# An antibody Fv against ribosomal protein uL23

The surface this antibody covers on large ribosomal subunit protein uL23, from Planctomycetota, brings together the N-terminal region, the end of a helix with its following loop, and the C-terminal tail of the sequence shown. It mixes hydrophobic and charged side chains with exposed backbone.

Target: MRDPRQIVLRPLLNEKGELLKQRVRAYPFEVAVSATKIEIRNAIEQIFDNVKVVAVRTMMRKGKMRRLRYKTGRTRHWKRALVFLSPDSTIDM

Starting Fv: VH: EVQLVESGGGLVQPGGSLRLSCAASGFILFFHRIHWVRQAPGKGLEWVASISPFIDSIYYADSVKGRFTISADTSKNTAYLQMNSLRAEDTAVYYCARQSPTGTKGALDYWGQGTLVTVSS VL: DIQMTQSPSSLSASVGDRVTITCRASQSIGNELAWYQQKPGKAPKLLIYSASNLQSGVPSRFSGSRSGTDFTLTISSLQPEDFATYYCQQSDSFPYTFGQGTKVEIK

Backbone model:
Amino acid sequence: MRDPRQIVLRPLLNEKGELLKQRVRAYPFEVAVSATKIEIRNAIEQIFDNVKVVAVRTMMRKGKMRRLRYKTGRTRHWKRALVFLSPDSTIDM
Amino acid sequence: EVQLVESGGGLVQPGGSLRLSCAASGFILFFHRIHWVRQAPGKGLEWVASISPFIDSIYYADSVKGRFTISADTSKNTAYLQMNSLRAEDTAVYYCARQSPTGTKGALDYWGQGTLVTVSS
Amino acid sequence: DIQMTQSPSSLSASVGDRVTITCRASQSIGNELAWYQQKPGKAPKLLIYSASNLQSGVPSRFSGSRSGTDFTLTISSLQPEDFATYYCQQSDSFPYTFGQGTKVEIK
């Protein structure tokens, strides 16, 4: 089983530094591009005690355009995961 | 099993410095908020500082701002409290504690046994 | 800063007594309140989180409730191991603050 730190990279926060709350126990994260839904579920349940993941949805996202000394380039593509929890579960950070 | 172990306490003169360590086991410190809470002899509990490496969030009590620095070395699964310009009123047992990651917003579910800091001439 | 005013400062009770400890917040904190038990020479132990939820492994004789900014810890039938100091703690905002404590002693 892969190290959860290699799978779950960062939370996707609102401007107050909280997770971007989606309706009904859905939590967005940036995850490793190579991570499978099974790996993401296992990592989240290992990281957060007593959390039950009922579904994981993943999507690839385009990198941002930025200026890199003398030229413009796009940052790396990244993977976003939406982690859906059972009604009994929440995540606090 | 979740465990926190503090170390680095001792006797120091006013104006001196100490660094406390909080070694975590049974959970990955990077994903959790860690707090320092102190208790002067015979007195109540006083919150000192917290750090969440995962969301890049640090807070200090006013009584320690500018003198204390909280940090974490996630490769060692350890949090630190660097205490500078120590005063007699900083004399206390220092606990590290984990903020519960689920459903409890701000409750401290696991505590170390504490390390005594004595600031005396 | 949110002040937590805890009462009483101490009480004496016998095994089997019903014990009630109160804590008042200086402003609204919702349910963001925890109760801790501390025995001499030991670290605090979490009893109640979110005002009324029992922490895993804590006996059911402990309960918590809220009315507005007033919070109550109740021990329905005091046991010998319950003689300790109890603290409330708010977590609505930093800095987190504790009540001054309530010492429960043997009568």

Every structure and outcome here is a computational prediction, and none has been tested in the lab. Numbering runs sequentially along each chain and follows no antibody scheme.

At the start, heavy-chain CDR-H1 lies against target Pro4, Arg5, Val8 and Ile47, CDR-H2 covers the patch around target Pro11 and Met93, and CDR-H3 runs between target Asp49 and Asp92. Each mutant is made from, and compared with, the best design so far, which I call the template.

## CDR-H3 and CDR-H1 at the target's aspartates

The first mutant has arginine in place of heavy-chain Gln99, asparagine in place of Pro101 and serine in place of Thr102. It ranks higher and becomes the template. Where Gln99 only grazes target Met93, Arg99 rests against the tail, forms a salt bridge with target Asp92 and hydrogen-bonds to the Met93 backbone. Asn101 keeps proline's backbone bond to Asp92, adds a hydrogen bond to the backbone of target Ile47, and trades packing against target Asp49 for Phe48.

Ser102 retains threonine's bond to the Asp49 backbone but gives up its contacts with target Phe48 and Val51, and heavy-chain His32 and Thr74 also lose hydrogen bonds. The new polar contacts plausibly outweigh these losses, though no single substitution can take the credit.

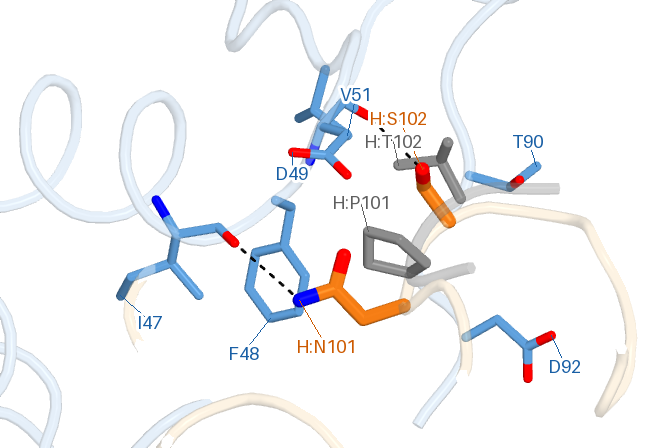
Asparagine in place of heavy-chain Pro101 and serine in place of Thr102, with old side chains gray, new ones orange, and target residues including Ile47, Phe48, Asp49 and Asp92 blue. Dashes in these pictures mark polar contacts in a single prediction; the text counts only contacts that most of the models share.

With arginine in place of heavy-chain His32, predicted affinity is higher, and the substitution is carried forward. Histidine only brushes target Ile47 and Asp49, whereas the longer, positively charged arginine makes a salt bridge with Asp49. That appears to be worth more than the bond heavy-chain Arg99 loses to the target Met93 backbone.

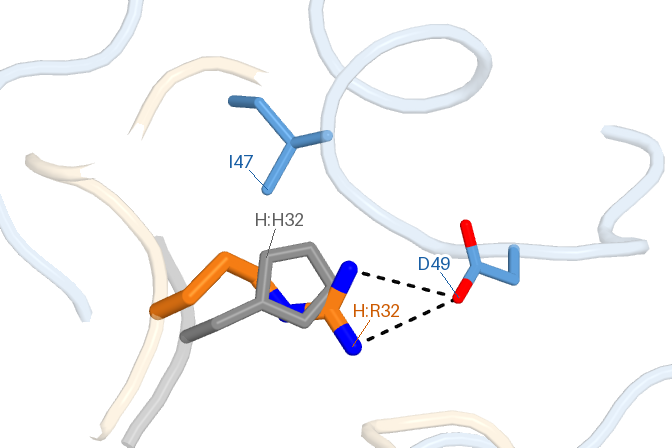
Arginine in place of heavy-chain His32, beside target Ile47 and Asp49.

Glutamine in place of heavy-chain Arg32 ranks lower, so arginine stays. The salt bridge to target Asp49 gives way to a glancing contact with Ile47. At target Asp92, heavy-chain Arg99 gains a hydrogen bond while Lys105 loses one. Glutamine is polar but neutral, which suggests that charge matters at position 32.

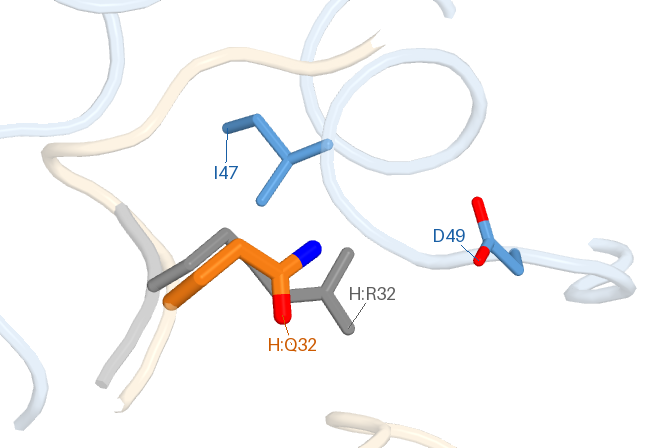
Glutamine in place of heavy-chain Arg32, beside target Ile47 and Asp49.

Asparagine in place of heavy-chain Arg99 is expected to reduce affinity sharply. Arginine pairs with target Asp92 and lies against Met93, while the short, neutral asparagine makes no lasting contact. Heavy-chain Asn101 and Gly103 lose hydrogen bonds too, so Arg99 may help seat the rest of the loop.

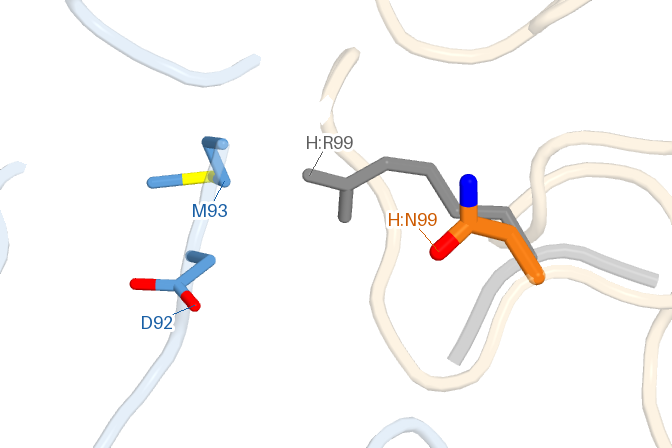
Asparagine in place of heavy-chain Arg99, with target Asp92 and Met93.

## The hydrophobic patch and the length of CDR-H3

The next mutant combines valine in place of heavy-chain Phe31, serine in place of Thr104 and arginine in place of Lys105, and it ranks far lower. In the template, Phe31 nestles among target Pro4, Arg5, Val8 and Ile47, Thr104 skims target Asp92, and Lys105 bonds to that aspartate through its backbone. The mutant cannot be placed reliably on the target, so its contacts are unknown. Losing the ring is a reasonable suspect, but the substitutions cannot be separated here.

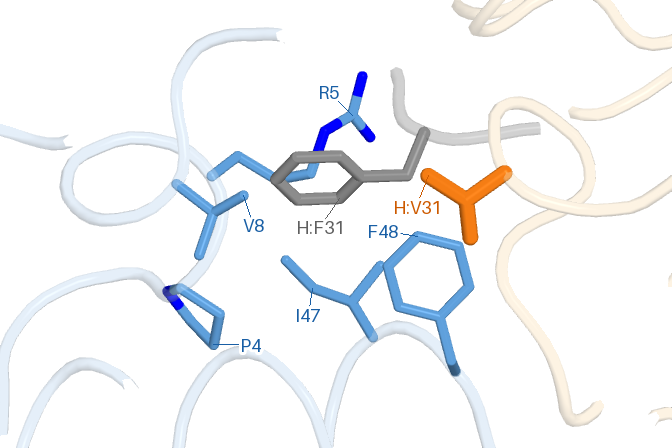
Valine in place of heavy-chain Phe31, with target Pro4, Arg5, Val8 and Ile47.

Tyrosine in place of heavy-chain Asp109 gives a much lower predicted affinity. Asp109 sits near target Asp49, so removing a like charge might look helpful. Yet tyrosine finds no stable contact, and heavy-chain Asn101 and Gly103 lose hydrogen bonds, despite some new packing by Arg99 and Asn101. The aspartate may support the shape of CDR-H3 from its base.

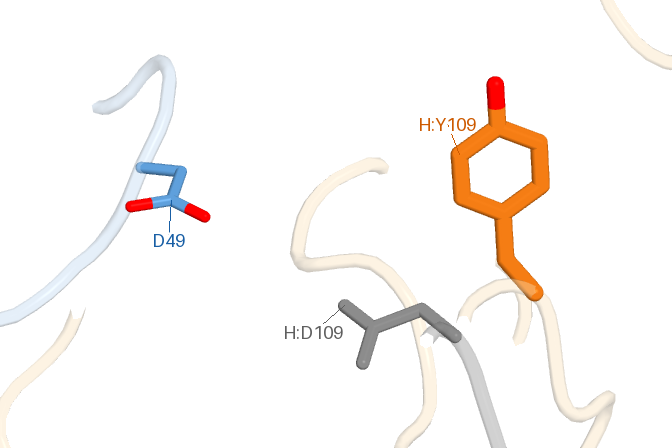
Tyrosine in place of heavy-chain Asp109, near target Asp49.

Together, leucine in place of heavy-chain Phe54, arginine in place of Asn101 and glutamate in place of Gly106 are expected to reduce affinity greatly. No dependable binding pose emerges. The template's Phe54 covers target Val8, Arg10, Pro11 and Met93, and its Asn101 bonds to the backbone of target Ile47, Asp49 and Asp92. Gly106 lies just within reach of Asp92, where a glutamate could be repelled. Any of these changes could be responsible.

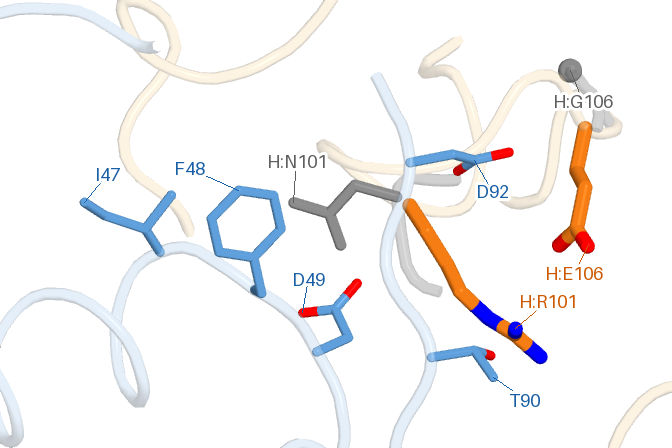
Arginine in place of heavy-chain Asn101 and glutamate in place of Gly106, overlaid on the template's pose near target Phe48, Asp49 and Asp92.

A mutant with leucine in place of heavy-chain Phe31, serine in place of Phe54 and arginine in place of Lys105 ranks far below the template. Its position on the target is uncertain. Both rings that meet target Val8 are gone, which probably strips away much hydrophobic packing, although an effect from position 105 cannot be excluded.

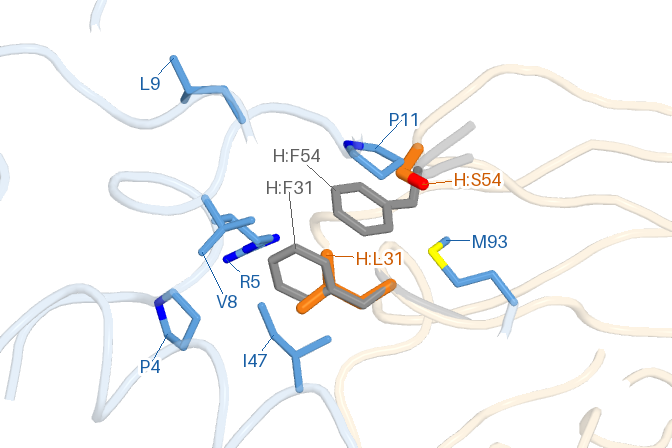
Leucine in place of heavy-chain Phe31 and serine in place of Phe54, overlaid on the template's pose near target Pro4, Val8, Pro11 and Met93.

With only leucine in place of heavy-chain Phe31, predicted affinity is far lower. This substitution alone is enough to leave the pose unresolved. Leucine is hydrophobic too, so the site formed by target Pro4, Arg5, Val8 and Ile47 seems to need the size or flat face of phenylalanine, a reading that also fits the valine mutant.

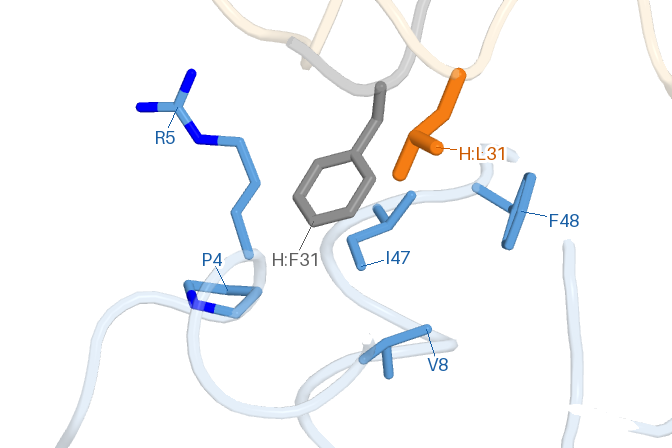
Leucine in place of heavy-chain Phe31, with target Pro4, Arg5, Val8 and Ile47.

Proline in place of heavy-chain Ser102 ranks much lower. Serine bonds to the backbone of target Asp49 and uses its own backbone to reach target Thr90. Proline, with neither a hydroxyl nor a backbone NH, instead leans on target Met93. Heavy-chain Asn101 loses its hold on target Ile47, Phe48 and Asp49, which suggests a displaced loop. A new bond from heavy-chain Arg32 to the Ile47 backbone does not make up for it.

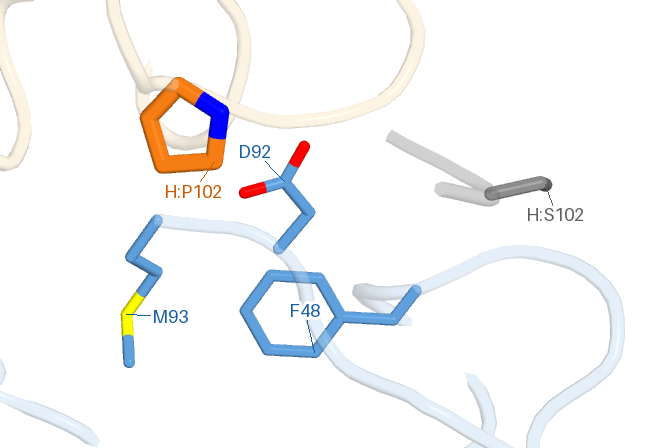
Proline in place of heavy-chain Ser102, with the template overlaid on the mutant's pose near target Phe48, Asp92 and Met93.

Histidine in place of heavy-chain Arg98, with tyrosines in place of Ser102 and Thr104, is expected to reduce affinity severely. There is no trustworthy pose to inspect. The substitutions remove an arginine that pairs with target Asp49 and put bulky rings where small residues sit close to target Asp49 and Asp92, so lost charge and crowding are both possible causes.

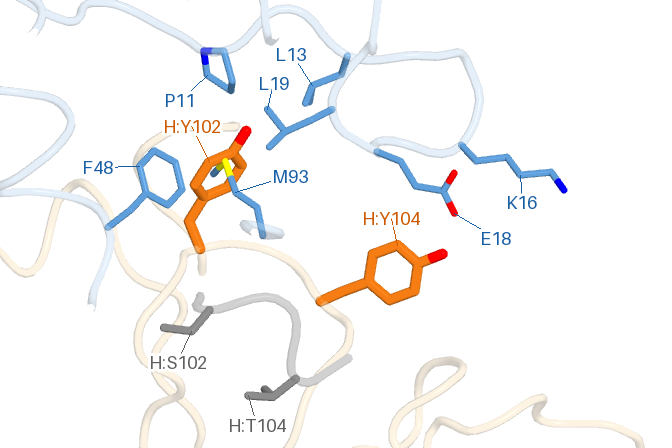
Tyrosines in place of heavy-chain Ser102 and Thr104, overlaid on the template's pose with target residues including Leu13, Leu19, Phe48 and Met93.

## The edge of CDR-H2

Aspartate in place of heavy-chain Ser57 is expected to enhance affinity, and this mutant becomes the template. Neither residue makes a persistent contact with the target. Heavy-chain Arg99 gains a hydrogen bond to the backbone of target Asp92, but that is in another loop, and the contacts do not really explain the result.

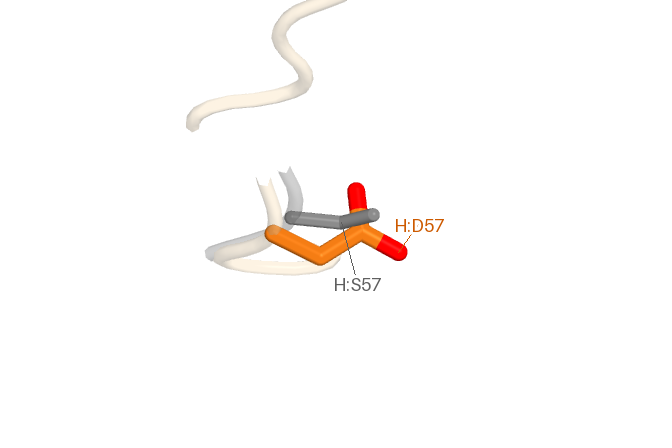
Aspartate in place of heavy-chain Ser57, with no target residue close enough to show.

## CDR-H3 between the helix end and the tail

Tyrosine in place of heavy-chain Asn101 ranks lower than this template. It still touches target Phe48 but makes none of asparagine's hydrogen bonds to the backbone of target Ile47, Asp49 and Asp92. Heavy-chain Ser102 also lets go of Asp49, and Arg99 of target Met93, as though the ring pushes the loop aside.

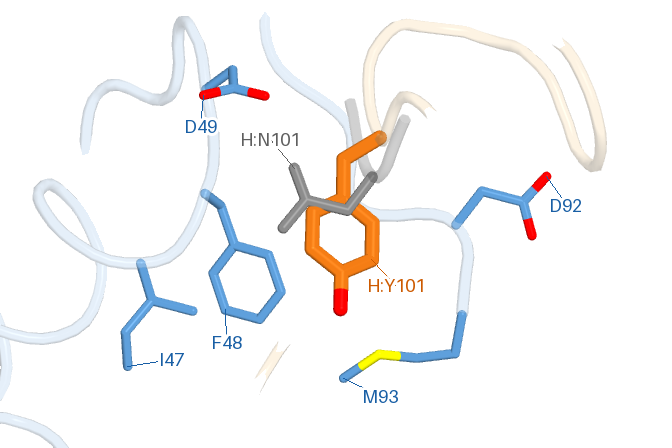
Tyrosine in place of heavy-chain Asn101, among target Ile47, Phe48, Asp49, Asp92 and Met93.

With serine in place of heavy-chain Asn101, predicted affinity is lower. Serine preserves the contacts with target Phe48, Asp49 and Asp92 but misses the Ile47 backbone, probably because its short side chain cannot bridge what an amide can. Heavy-chain Arg99 and Ser102 lose hydrogen bonds as well.

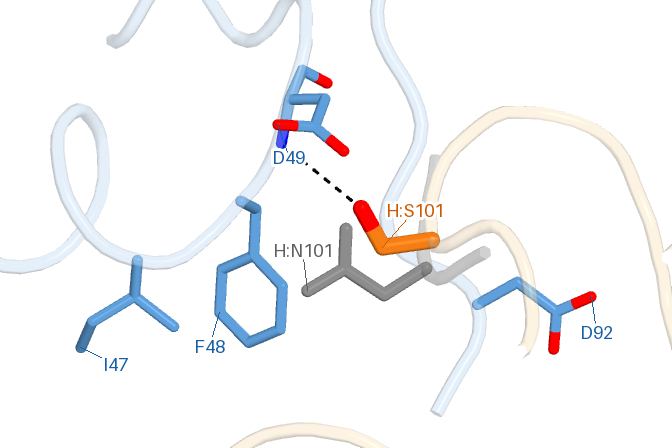
Serine in place of heavy-chain Asn101, among target Ile47, Phe48, Asp49 and Asp92.

Aspartate in place of heavy-chain Asn101 ranks far lower. Similar in shape to asparagine, it keeps the contact with target Phe48 and a bond to the Asp49 backbone. However, it loses the bonds to target Ile47 and Asp92 and sets a negative charge beside Asp49. The salt bridge from heavy-chain Arg99 to Asp92 also disappears. Repulsion could explain why aspartate fares worse than either neutral replacement.

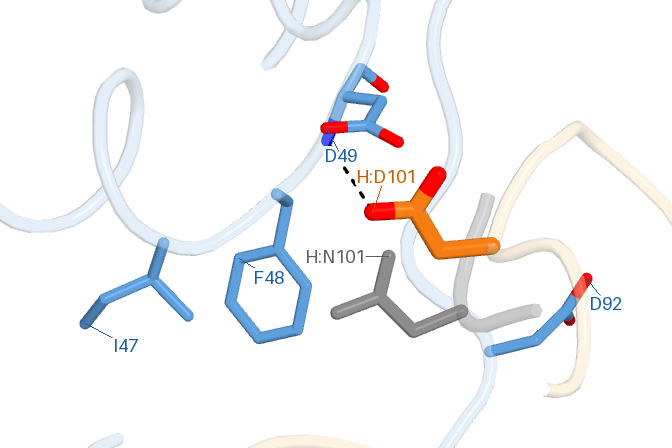
Aspartate in place of heavy-chain Asn101, among target Ile47, Phe48, Asp49 and Asp92.

## CDR-H2 over the target's strands

Tyrosine in place of heavy-chain Phe54 is expected to reduce affinity substantially. In the current template, phenylalanine contacts target Val8, Leu9, Arg10, Pro11, Phe29 and Met93, whereas tyrosine keeps only Arg10 and Pro11. The added hydroxyl presumably lacks room, or a polar partner, in this largely nonpolar site.

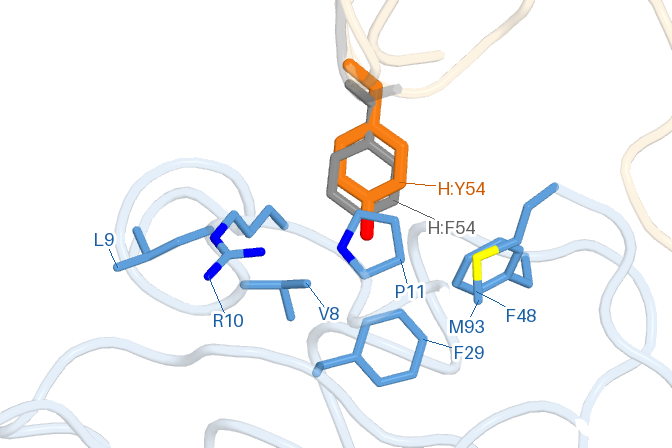
Tyrosine in place of heavy-chain Phe54, with target Val8, Leu9, Arg10, Pro11, Phe29 and Met93.

Leucine in place of heavy-chain Phe54 also leaves predicted affinity far lower. It reaches only target Pro11. Heavy-chain Ile55 and Arg99 come away from target Met93, and the Arg99 salt bridge to target Asp92 breaks. With both a smaller and a slightly larger side chain faring badly, the site appears closely matched to phenylalanine.

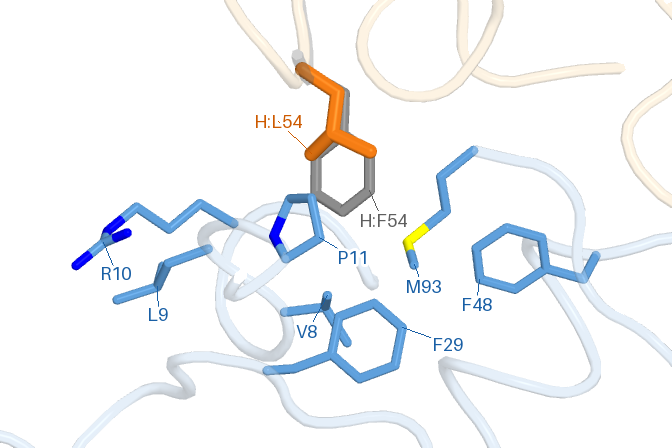
Leucine in place of heavy-chain Phe54, with target Val8, Leu9, Arg10, Pro11, Phe29 and Met93.

## The whole interface

The best design overall carries heavy-chain Arg32, Asp57, Arg99, Asn101 and Ser102, with the light-chain sequence unchanged. It ranks far higher than the starting Fv, and its interface is predicted with confidence.

Final Fv: VH: EVQLVESGGGLVQPGGSLRLSCAASGFILFFRRIHWVRQAPGKGLEWVASISPFIDDIYYADSVKGRFTISADTSKNTAYLQMNSLRAEDTAVYYCARRSNSGTKGALDYWGQGTLVTVSS VL: DIQMTQSPSSLSASVGDRVTITCRASQSIGNELAWYQQKPGKAPKLLIYSASNLQSGVPSRFSGSRSGTDFTLTISSLQPEDFATYYCQQSDSFPYTFGQGTKVEIK

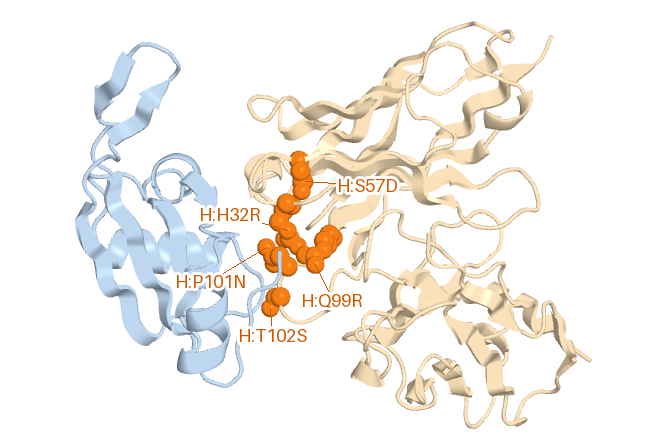
The final complex, with the target pale blue, the binder pale orange and side chains that differ from the start as orange spheres.

The predictions favor phenylalanine at heavy-chain positions 31 and 54, covering the hydrophobic surface around target Val8, with heavy-chain Ile28, Phe30 and Ile55 packing alongside. They also favor positive charge facing the target's aspartates: heavy-chain Arg32 at Asp49 and Arg99 at Asp92. Heavy-chain Arg98 pairs with Asp49 too, though it is never changed alone.

Between those aspartates, the preferred CDR-H3 has compact, neutral hydrogen-bonding residues, Asn101 and Ser102, against the target's exposed backbone. Heavy-chain Asp57 and Asp109 are also favored, for reasons that direct contacts do not reveal.

On these predictions, avoid shrinking either key phenylalanine, adding a hydroxyl at heavy-chain position 54, neutralizing 32 or 99, putting proline at 102, or giving 101 a side chain that is bulky, too short or acidic.